Q: A tyrosine sits in a loop just ahead of a helix bearing glutamates, on a thermonuclease family protein from Neobacillus. That site is the target, and the binder is an antibody Fv.

The target reads: MGIHAKTNDWRCDHRSIDAACVSSSTKPYTRKSSRSTDRCCAPQSRDVIQKNVDSNPSDQVPVSLVETIDGDTLKVKYNRKTEAVGYLLVDTPESKKPGMCVQPYAKEAYFRNKQLLEGGKVTIEFEKGRMRDSYGRLLAYVYVDGKSVQETLLQEGFARVAYIMYPPYKYLRLFKEEENQAKKRKVNVWSRPNYVIDRGFEGCEP

The starting design reads: VH: QVQLQQSGAELMKPGASVKISCKATGYIFTNFSMEWVKQRPGHGLEWIGEIDPSNGKTNYNEKFKGKATFTADTSSNTAYMQLSSLTSEDSAVYYCARFTKFSPHSVFYWGQGTSVTVSS VL: DIKMTQSPSSMYASLGERVTITCKASQDIGFYLSWFQQKPGKSPKTLIYRAFILKDGVPSRFSGSGSGQDYSLTISSLEYEDMGIYYCLQHNSRTHTFGSGTKLEIK

Co-folded model of the target and the binder:
Amino acid sequence: MGIHAKTNDWRCDHRSIDAACVSSSTKPYTRKSSRSTDRCCAPQSRDVIQKNVDSNPSDQVPVSLVETIDGDTLKVKYNRKTEAVGYLLVDTPESKKPGMCVQPYAKEAYFRNKQLLEGGKVTIEFEKGRMRDSYGRLLAYVYVDGKSVQETLLQEGFARVAYIMYPPYKYLRLFKEEENQAKKRKVNVWSRPNYVIDRGFEGCEP
Amino acid sequence: QVQLQQSGAELMKPGASVKISCKATGYIFTNFSMEWVKQRPGHGLEWIGEIDPSNGKTNYNEKFKGKATFTADTSSNTAYMQLSSLTSEDSAVYYCARFTKFSPHSVFYWGQGTSVTVSS
Amino acid sequence: DIKMTQSPSSMYASLGERVTITCKASQDIGFYLSWFQQKPGKSPKTLIYRAFILKDGVPSRFSGSGSGQDYSLTISSLEYEDMGIYYCLQHNSRTHTFGSGTKLEIK
């Protein structure tokens, strides 16, 4: 069990499970469309507790962006507490770990994640099961005005599908197909031969 | 639970206009588009268009421009479609459906349908 | 407008058989495809969205596949309650387009 953790082997262990390597807010500094985005998430929150009624696709929970940490991590206010959010099922290159090099596209993934969150209402959606990693971070799918941040990062080649620890995951097949298209088009991280590997990203910026 | 309750069947004369309602419950009305779909007997489903209730913006299939007009009333959570200058070709079952193009909520939730019969 | 070519237009199948229905788009629709089932006298019911994702409450014998212009709906083991008309819909473009429908009847 685990989430994407840049400094941790958890993100890259595909050997003990069937390709399982598995893995959050923000509003940019711009307009707040909280009432519109709340409309997307309000009808019936499944929240992290249970799924006990017939299908309601509006399981998104509103949060307030505090900070964009890197390409796949946010800080938000959730239930009036500041929480770190790790993005379910995606991994982006690392730039901020002390003692490690900056991986190619790490800064670009960060800035794109930040830009996507600008001007919109942030909501999160939990997967069935564990809501937090062993470090206490929330594990979530992240949306801005209802549009998936994870899908955009995959489509644009800033992320790989990762952290498939405890399938099934409701969006895994969709994310894999979007990753495959970015890979075929050789966009961004996929433009670098042998850079994206089963365990993460292999290399440093020059 | 998402529910879309449509108005009842209509028997109309050629040349008249009819207005079909679709009342939404179980979700925030302004967070999703309302779609309208036509189904004639022996024919398949045909997309008429959509309205965004948050701002009233409409998007019509070119085939139905001038025939269908969408409105939405956010105080009653009700979408409307008006069909004008009715002919026998307008005899059909009409559906409303809630939708958004944004993944992962790209799921249609359908009303029960409204039968419109145009007879001379 | 994106044209959707759905096939077959009708078919008969036996209980327990694997059934496949296809939709071909006139251009790449990027997984923006839904599948619906309609029973006589009833409104359509969503089975699958985004080409692959099974709507909650839909039996796991239903699955979606495909990419680009070519998409399929599969029923792995046909059951009596699966009788009806099946439609695809693309919503990649501004104008949404339904396939013409496939009537599925059980012997």

How does it sit?

A: Every structure and binding effect here is computed, not measured. Numbering is sequential along each chain; H: and L: mark the heavy and light chains, and target residues have no prefix. The heavy CDR3 meets that tyrosine, Tyr171, and nearby Tyr143, while the light CDR1 and CDR2 face the helix.

Q: What does the replacement H:Thr100→Lys, in CDR3, do to binding?

A: Predicted binding improves, making this the current lead. Neither side chain holds a steady target contact, so the cause is unclear. The pose shifts, bringing L:Ile53 against Lys170 and breaking a backbone hydrogen bond from L:Gly64 to Arg173.

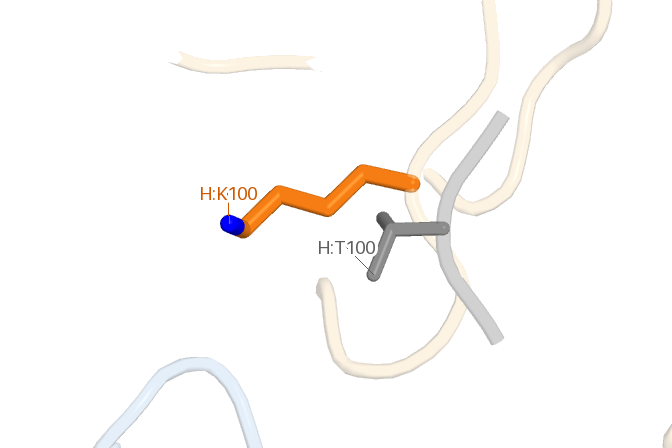
H:Thr100→Lys, with the old side chain gray and the new one orange; target residues, blue in these close-ups, are too distant to appear. These views use one predicted model apiece and draw its polar contacts as dashes; the text goes by what most predictions agree on, which may be fewer bonds.

Q: Where does L:Arg50→Phe rank against the current lead?

A: Far below it in the predictions. This CDR2 arginine forms salt bridges with Glu151 and Glu178 and rests against Leu174. The variant has no reliable pose, probably because an uncharged ring cannot pair with those carboxylates.

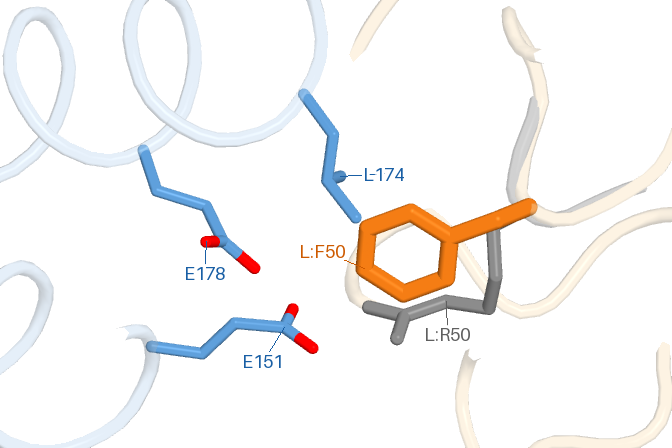
L:Arg50→Phe overlaid on the earlier pose, beside Glu151, Leu174 and Glu178.

Q: Would moving to H:Ile28→Thr/H:Pro104→Leu/H:His105→Asn improve the design?

A: Yes, it is a predicted improvement and becomes the current lead. In CDR3, H:Pro104 touches Gln60, Tyr143 and Tyr171; leucine leaves Gln60 and nestles among Tyr141, Tyr143, Ser148, Glu151, Tyr171 and Phe175. H:His105 hydrogen-bonds to Glu125 and Lys170, whereas asparagine only grazes the target. H:28 makes no steady contact either way. A branched hydrocarbon filling an aromatic pocket is a plausible explanation, though this step cannot separate the replacements.

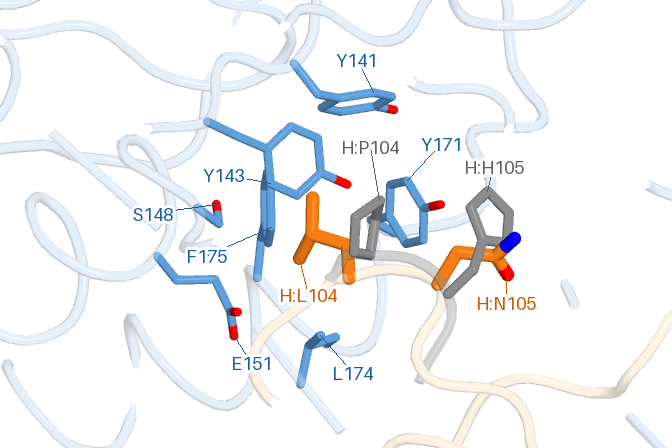
H:Pro104→Leu/H:His105→Asn near Tyr141, Tyr143, Tyr171 and Phe175, with the old binder overlaid on the new pose.

Q: Is L:Ile53→Leu a downgrade?

A: No, the prediction is essentially a lateral move, so isoleucine stays. Both isomers lie against Tyr171 from CDR2, and leucine also reaches Leu174. Either hydrophobic shape seems to serve.

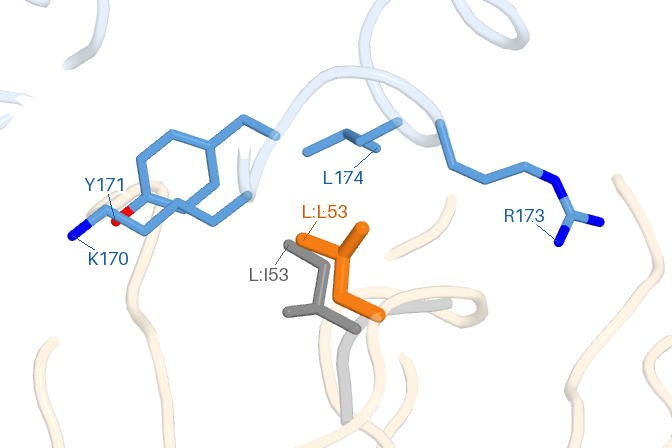
L:Ile53→Leu beside Lys170, Tyr171, Arg173 and Leu174.

Q: How does H:Lys101→Arg/H:Asn105→His/L:Ile29→Phe bind compared with the current lead?

A: It is predicted to bind more weakly and is set aside. The restored histidine touches Ser58 and Tyr143 and hydrogen-bonds to Tyr171, but H:Leu104 loses Tyr141 and H:Phe102 loses Lys147. H:101 gives up a faint touch on Gly146, and L:29 has no steady contact in either form. The new contacts may come at the expense of the loop's seating, but no single replacement can be blamed.

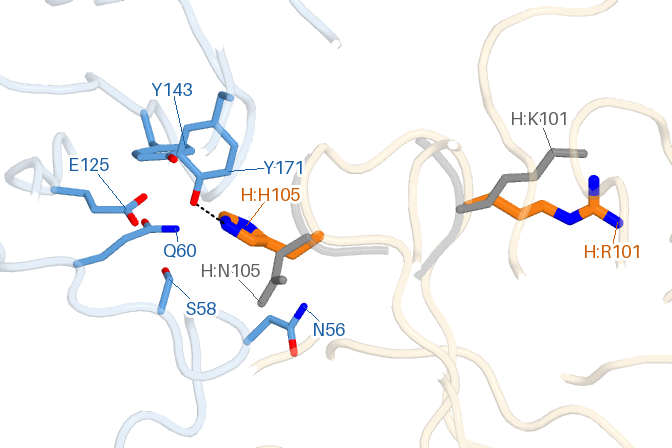
H:Lys101→Arg/H:Asn105→His near Ser58, Tyr143 and Tyr171, with the old binder overlaid on the new pose.

Q: What is the effect of H:Ser103→Glu/H:Tyr109→Lys/L:Phe31→Val?

A: Predicted binding suffers badly, and no dependable pose emerges. In the current lead, H:Ser103 hydrogen-bonds to Gln60, H:Tyr109 leans on Asp54, and L:Phe31 of CDR1 covers Leu174, Glu177, Glu178 and Gln181. Valine is probably too small to span that helix face, though the new charges could also contribute.

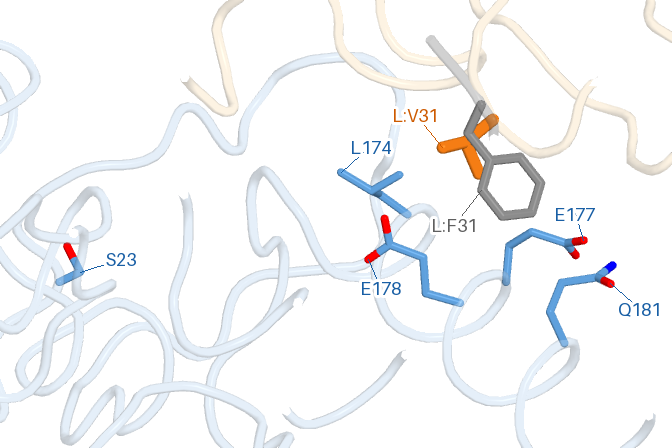
L:Phe31→Val facing Leu174, Glu177, Glu178 and Gln181.

Q: How should L:Tyr49→Glu be ranked?

A: Below the current lead, by prediction. This framework tyrosine only brushes Lys170 and Tyr171, and glutamate makes no lasting contact, even with the lysine. H:Asn105 gains a hydrogen bond to Gln60, while H:Leu104 loses Tyr141 and H:Gln1 loses Val53. The ring may help indirectly, by supporting the pose.

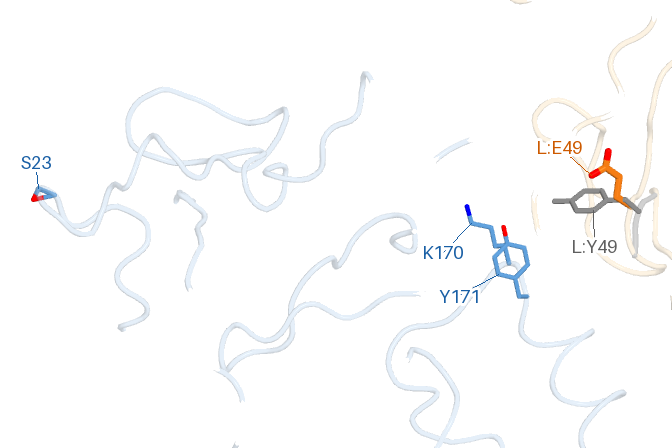
L:Tyr49→Glu near Lys170 and Tyr171.

Q: Would H:Gly26→Ser/H:Lys100→Arg/L:Phe52→Asp be an improvement?

A: No, it is a large predicted setback, with no trustworthy placement. H:Gly26 has no steady contact and H:Lys100 only skims Gln60 and Gly146, but L:Phe52 in CDR2 lies across Arg173, Leu174 and Glu177. Aspartate removes that broad surface and could repel Glu177, making it the likeliest cause, though not an isolated one.

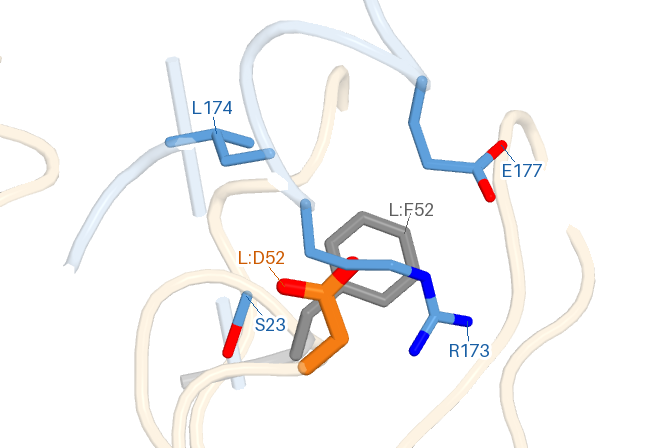
L:Phe52→Asp overlaid on the earlier pose, beside Arg173, Leu174 and Glu177.

Q: Should L:Tyr49→Arg/L:Ala51→Leu/L:Phe52→Lys count as a downgrade?

A: Yes, a severe one in the predictions, and its pose is unresolved. It removes both the ring lying on the helix and the ring grazing Lys170 and Tyr171, and enlarges L:51, which has no steady contact. With either charge at L:52 faring poorly, the flat nonpolar surface may be what counts, although both variants carry other replacements.

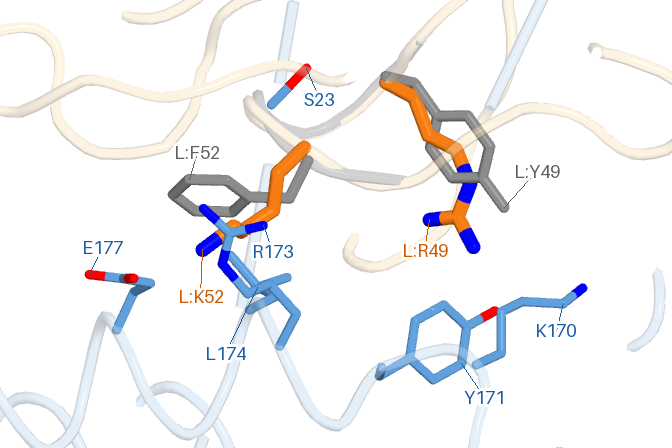
L:Tyr49→Arg/L:Phe52→Lys overlaid on the earlier pose, near Lys170, Tyr171, Arg173, Leu174 and Glu177.

Q: How does L:Arg94→Leu bind by comparison?

A: It is expected to bind about as the current lead does, and is not kept. Neither residue at this CDR3 position engages the target steadily. The pose shifts and L:Lys55 loses its salt bridge to Asp54, apparently at little cost.

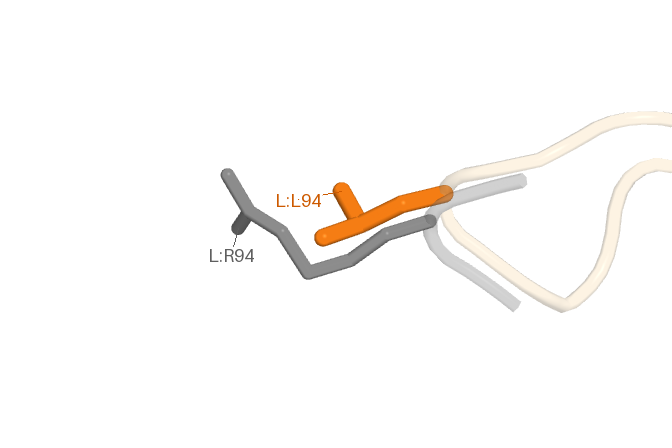
L:Arg94→Leu, with no target residue close enough to draw.

Q: What does L:Arg50→Ser do to binding?

A: Computed binding suffers greatly, and the pose becomes uncertain. Serine is polar, but too short and uncharged to replace the bridges to Glu151 and Glu178. Together with the phenylalanine result, this suggests a need for reach and positive charge.

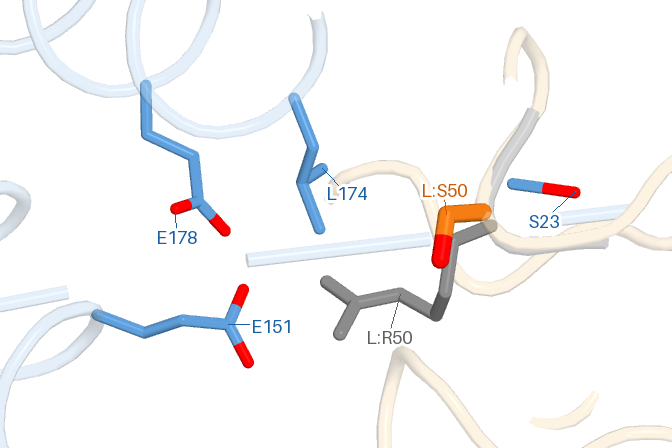
L:Arg50→Ser overlaid on the earlier pose, beside Glu151, Leu174 and Glu178.

Q: Where does H:Arg98→Lys/H:Tyr109→Arg/L:Arg50→Ser rank?

A: Far below the current lead, with no credible pose predicted. H:Arg98 has no steady contact, and H:Tyr109 touches Asp54. Serine at L:50 causes a large drop alone, so the heavy CDR3 replacements reveal little except that they do not rescue it.

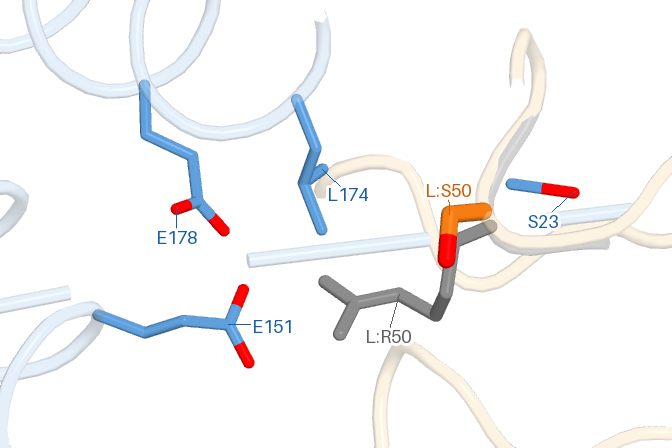
L:Arg50→Ser from this combination, overlaid on the earlier pose near Glu151, Leu174 and Glu178.

Q: Would switching to H:Leu104→Glu/L:Phe31→Met/L:Asp56→Gly help?

A: No, the prediction is a major setback, without a settled pose. Glutamate would put a negative charge into leucine's aromatic pocket, next to Glu151, and methionine takes the flat ring off the helix. L:Asp56 has no steady contact. Either of the first two could account for the loss.

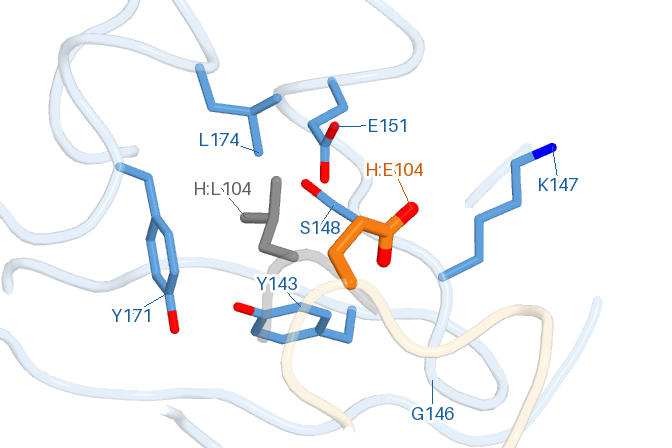
H:Leu104→Glu among Tyr143, Ser148, Glu151 and Tyr171.

Q: Is L:Leu33→Ile/L:Arg50→Asn/L:Ala51→Phe a downgrade?

A: Yes, a steep predicted one, with no convincing placement. L:Leu33 and L:Ala51 make no steady target contact, while asparagine cannot reproduce the arginine's salt bridges. That fits the other results at L:50, though a bulky neighbour could add to the damage.

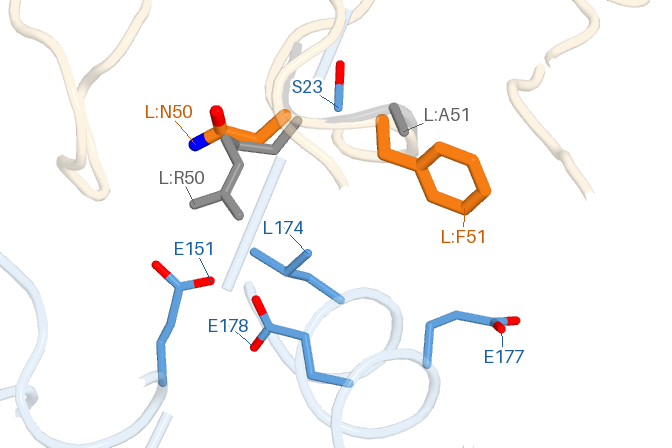
L:Arg50→Asn/L:Ala51→Phe overlaid on the earlier pose, near Glu151, Leu174, Glu177 and Glu178.

Q: How does H:Thr28→Ile/H:Phe32→Tyr/H:Phe108→Met bind compared with the current lead?

A: It is predicted to bind more tightly and takes over as the current lead. In CDR1, H:Phe32 has no steady contact, whereas tyrosine, with its added hydroxyl, hydrogen-bonds to Asp59. H:28 and H:108 have no steady contact before or after. The pose shifts, dropping contacts with Val53 and Asp54. The new bond may explain the gain, but it is never tested alone.

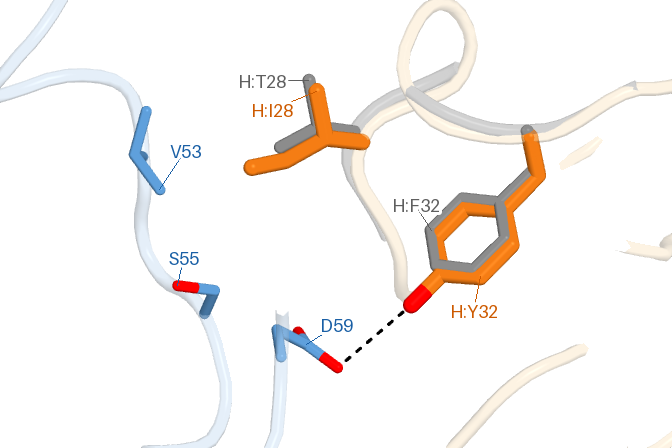
H:Thr28→Ile/H:Phe32→Tyr near Val53, Ser55 and Asp59, with the old binder overlaid on the new pose.

Q: Which design comes out best overall?

A: That one, which is predicted to bind far better than the start, with a confidently modelled interface. It carries H:Phe32→Tyr/H:Thr100→Lys/H:Pro104→Leu/H:His105→Asn/H:Phe108→Met. H:28 is back to isoleucine, and the light chain is unchanged.

Its sequence reads: VH: QVQLQQSGAELMKPGASVKISCKATGYIFTNYSMEWVKQRPGHGLEWIGEIDPSNGKTNYNEKFKGKATFTADTSSNTAYMQLSSLTSEDSAVYYCARFKKFSLNSVMYWGQGTSVTVSS VL: DIKMTQSPSSMYASLGERVTITCKASQDIGFYLSWFQQKPGKSPKTLIYRAFILKDGVPSRFSGSGSGQDYSLTISSLEYEDMGIYYCLQHNSRTHTFGSGTKLEIK

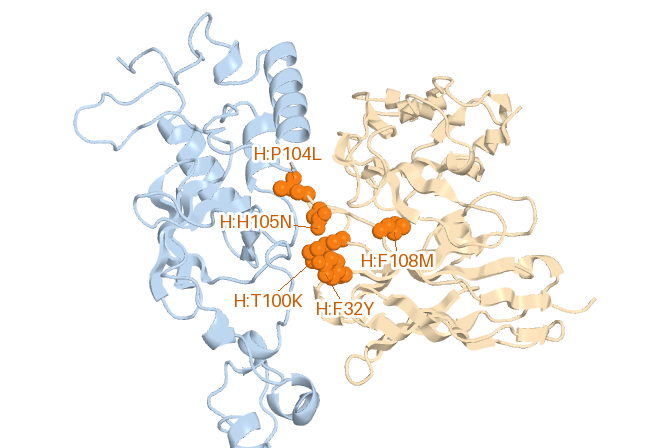
The final complex, with the target pale blue, the binder pale orange and side chains that differ from the start as orange spheres.

Q: What does this target want from a binder?

A: The predictions most clearly favor arginine at L:50, bridging Glu151 and Glu178. They also favor aromatic rings at L:31 and L:52 over the helix around Leu174 and Glu177, leucine at H:104 in the pocket lined by Tyr141, Tyr143, Tyr171 and Phe175, and tyrosine at H:32 bonding to Asp59, although these preferences rest on combined replacements.

Around that core, they favor lysine over threonine at H:100, which ends up against Gln60, and accept isoleucine or leucine at L:53 beside Tyr171. They argue against uncharged residues at L:50 and glutamate at L:49 and, less certainly, against charge at H:104 or L:52 and giving up the ring at L:31.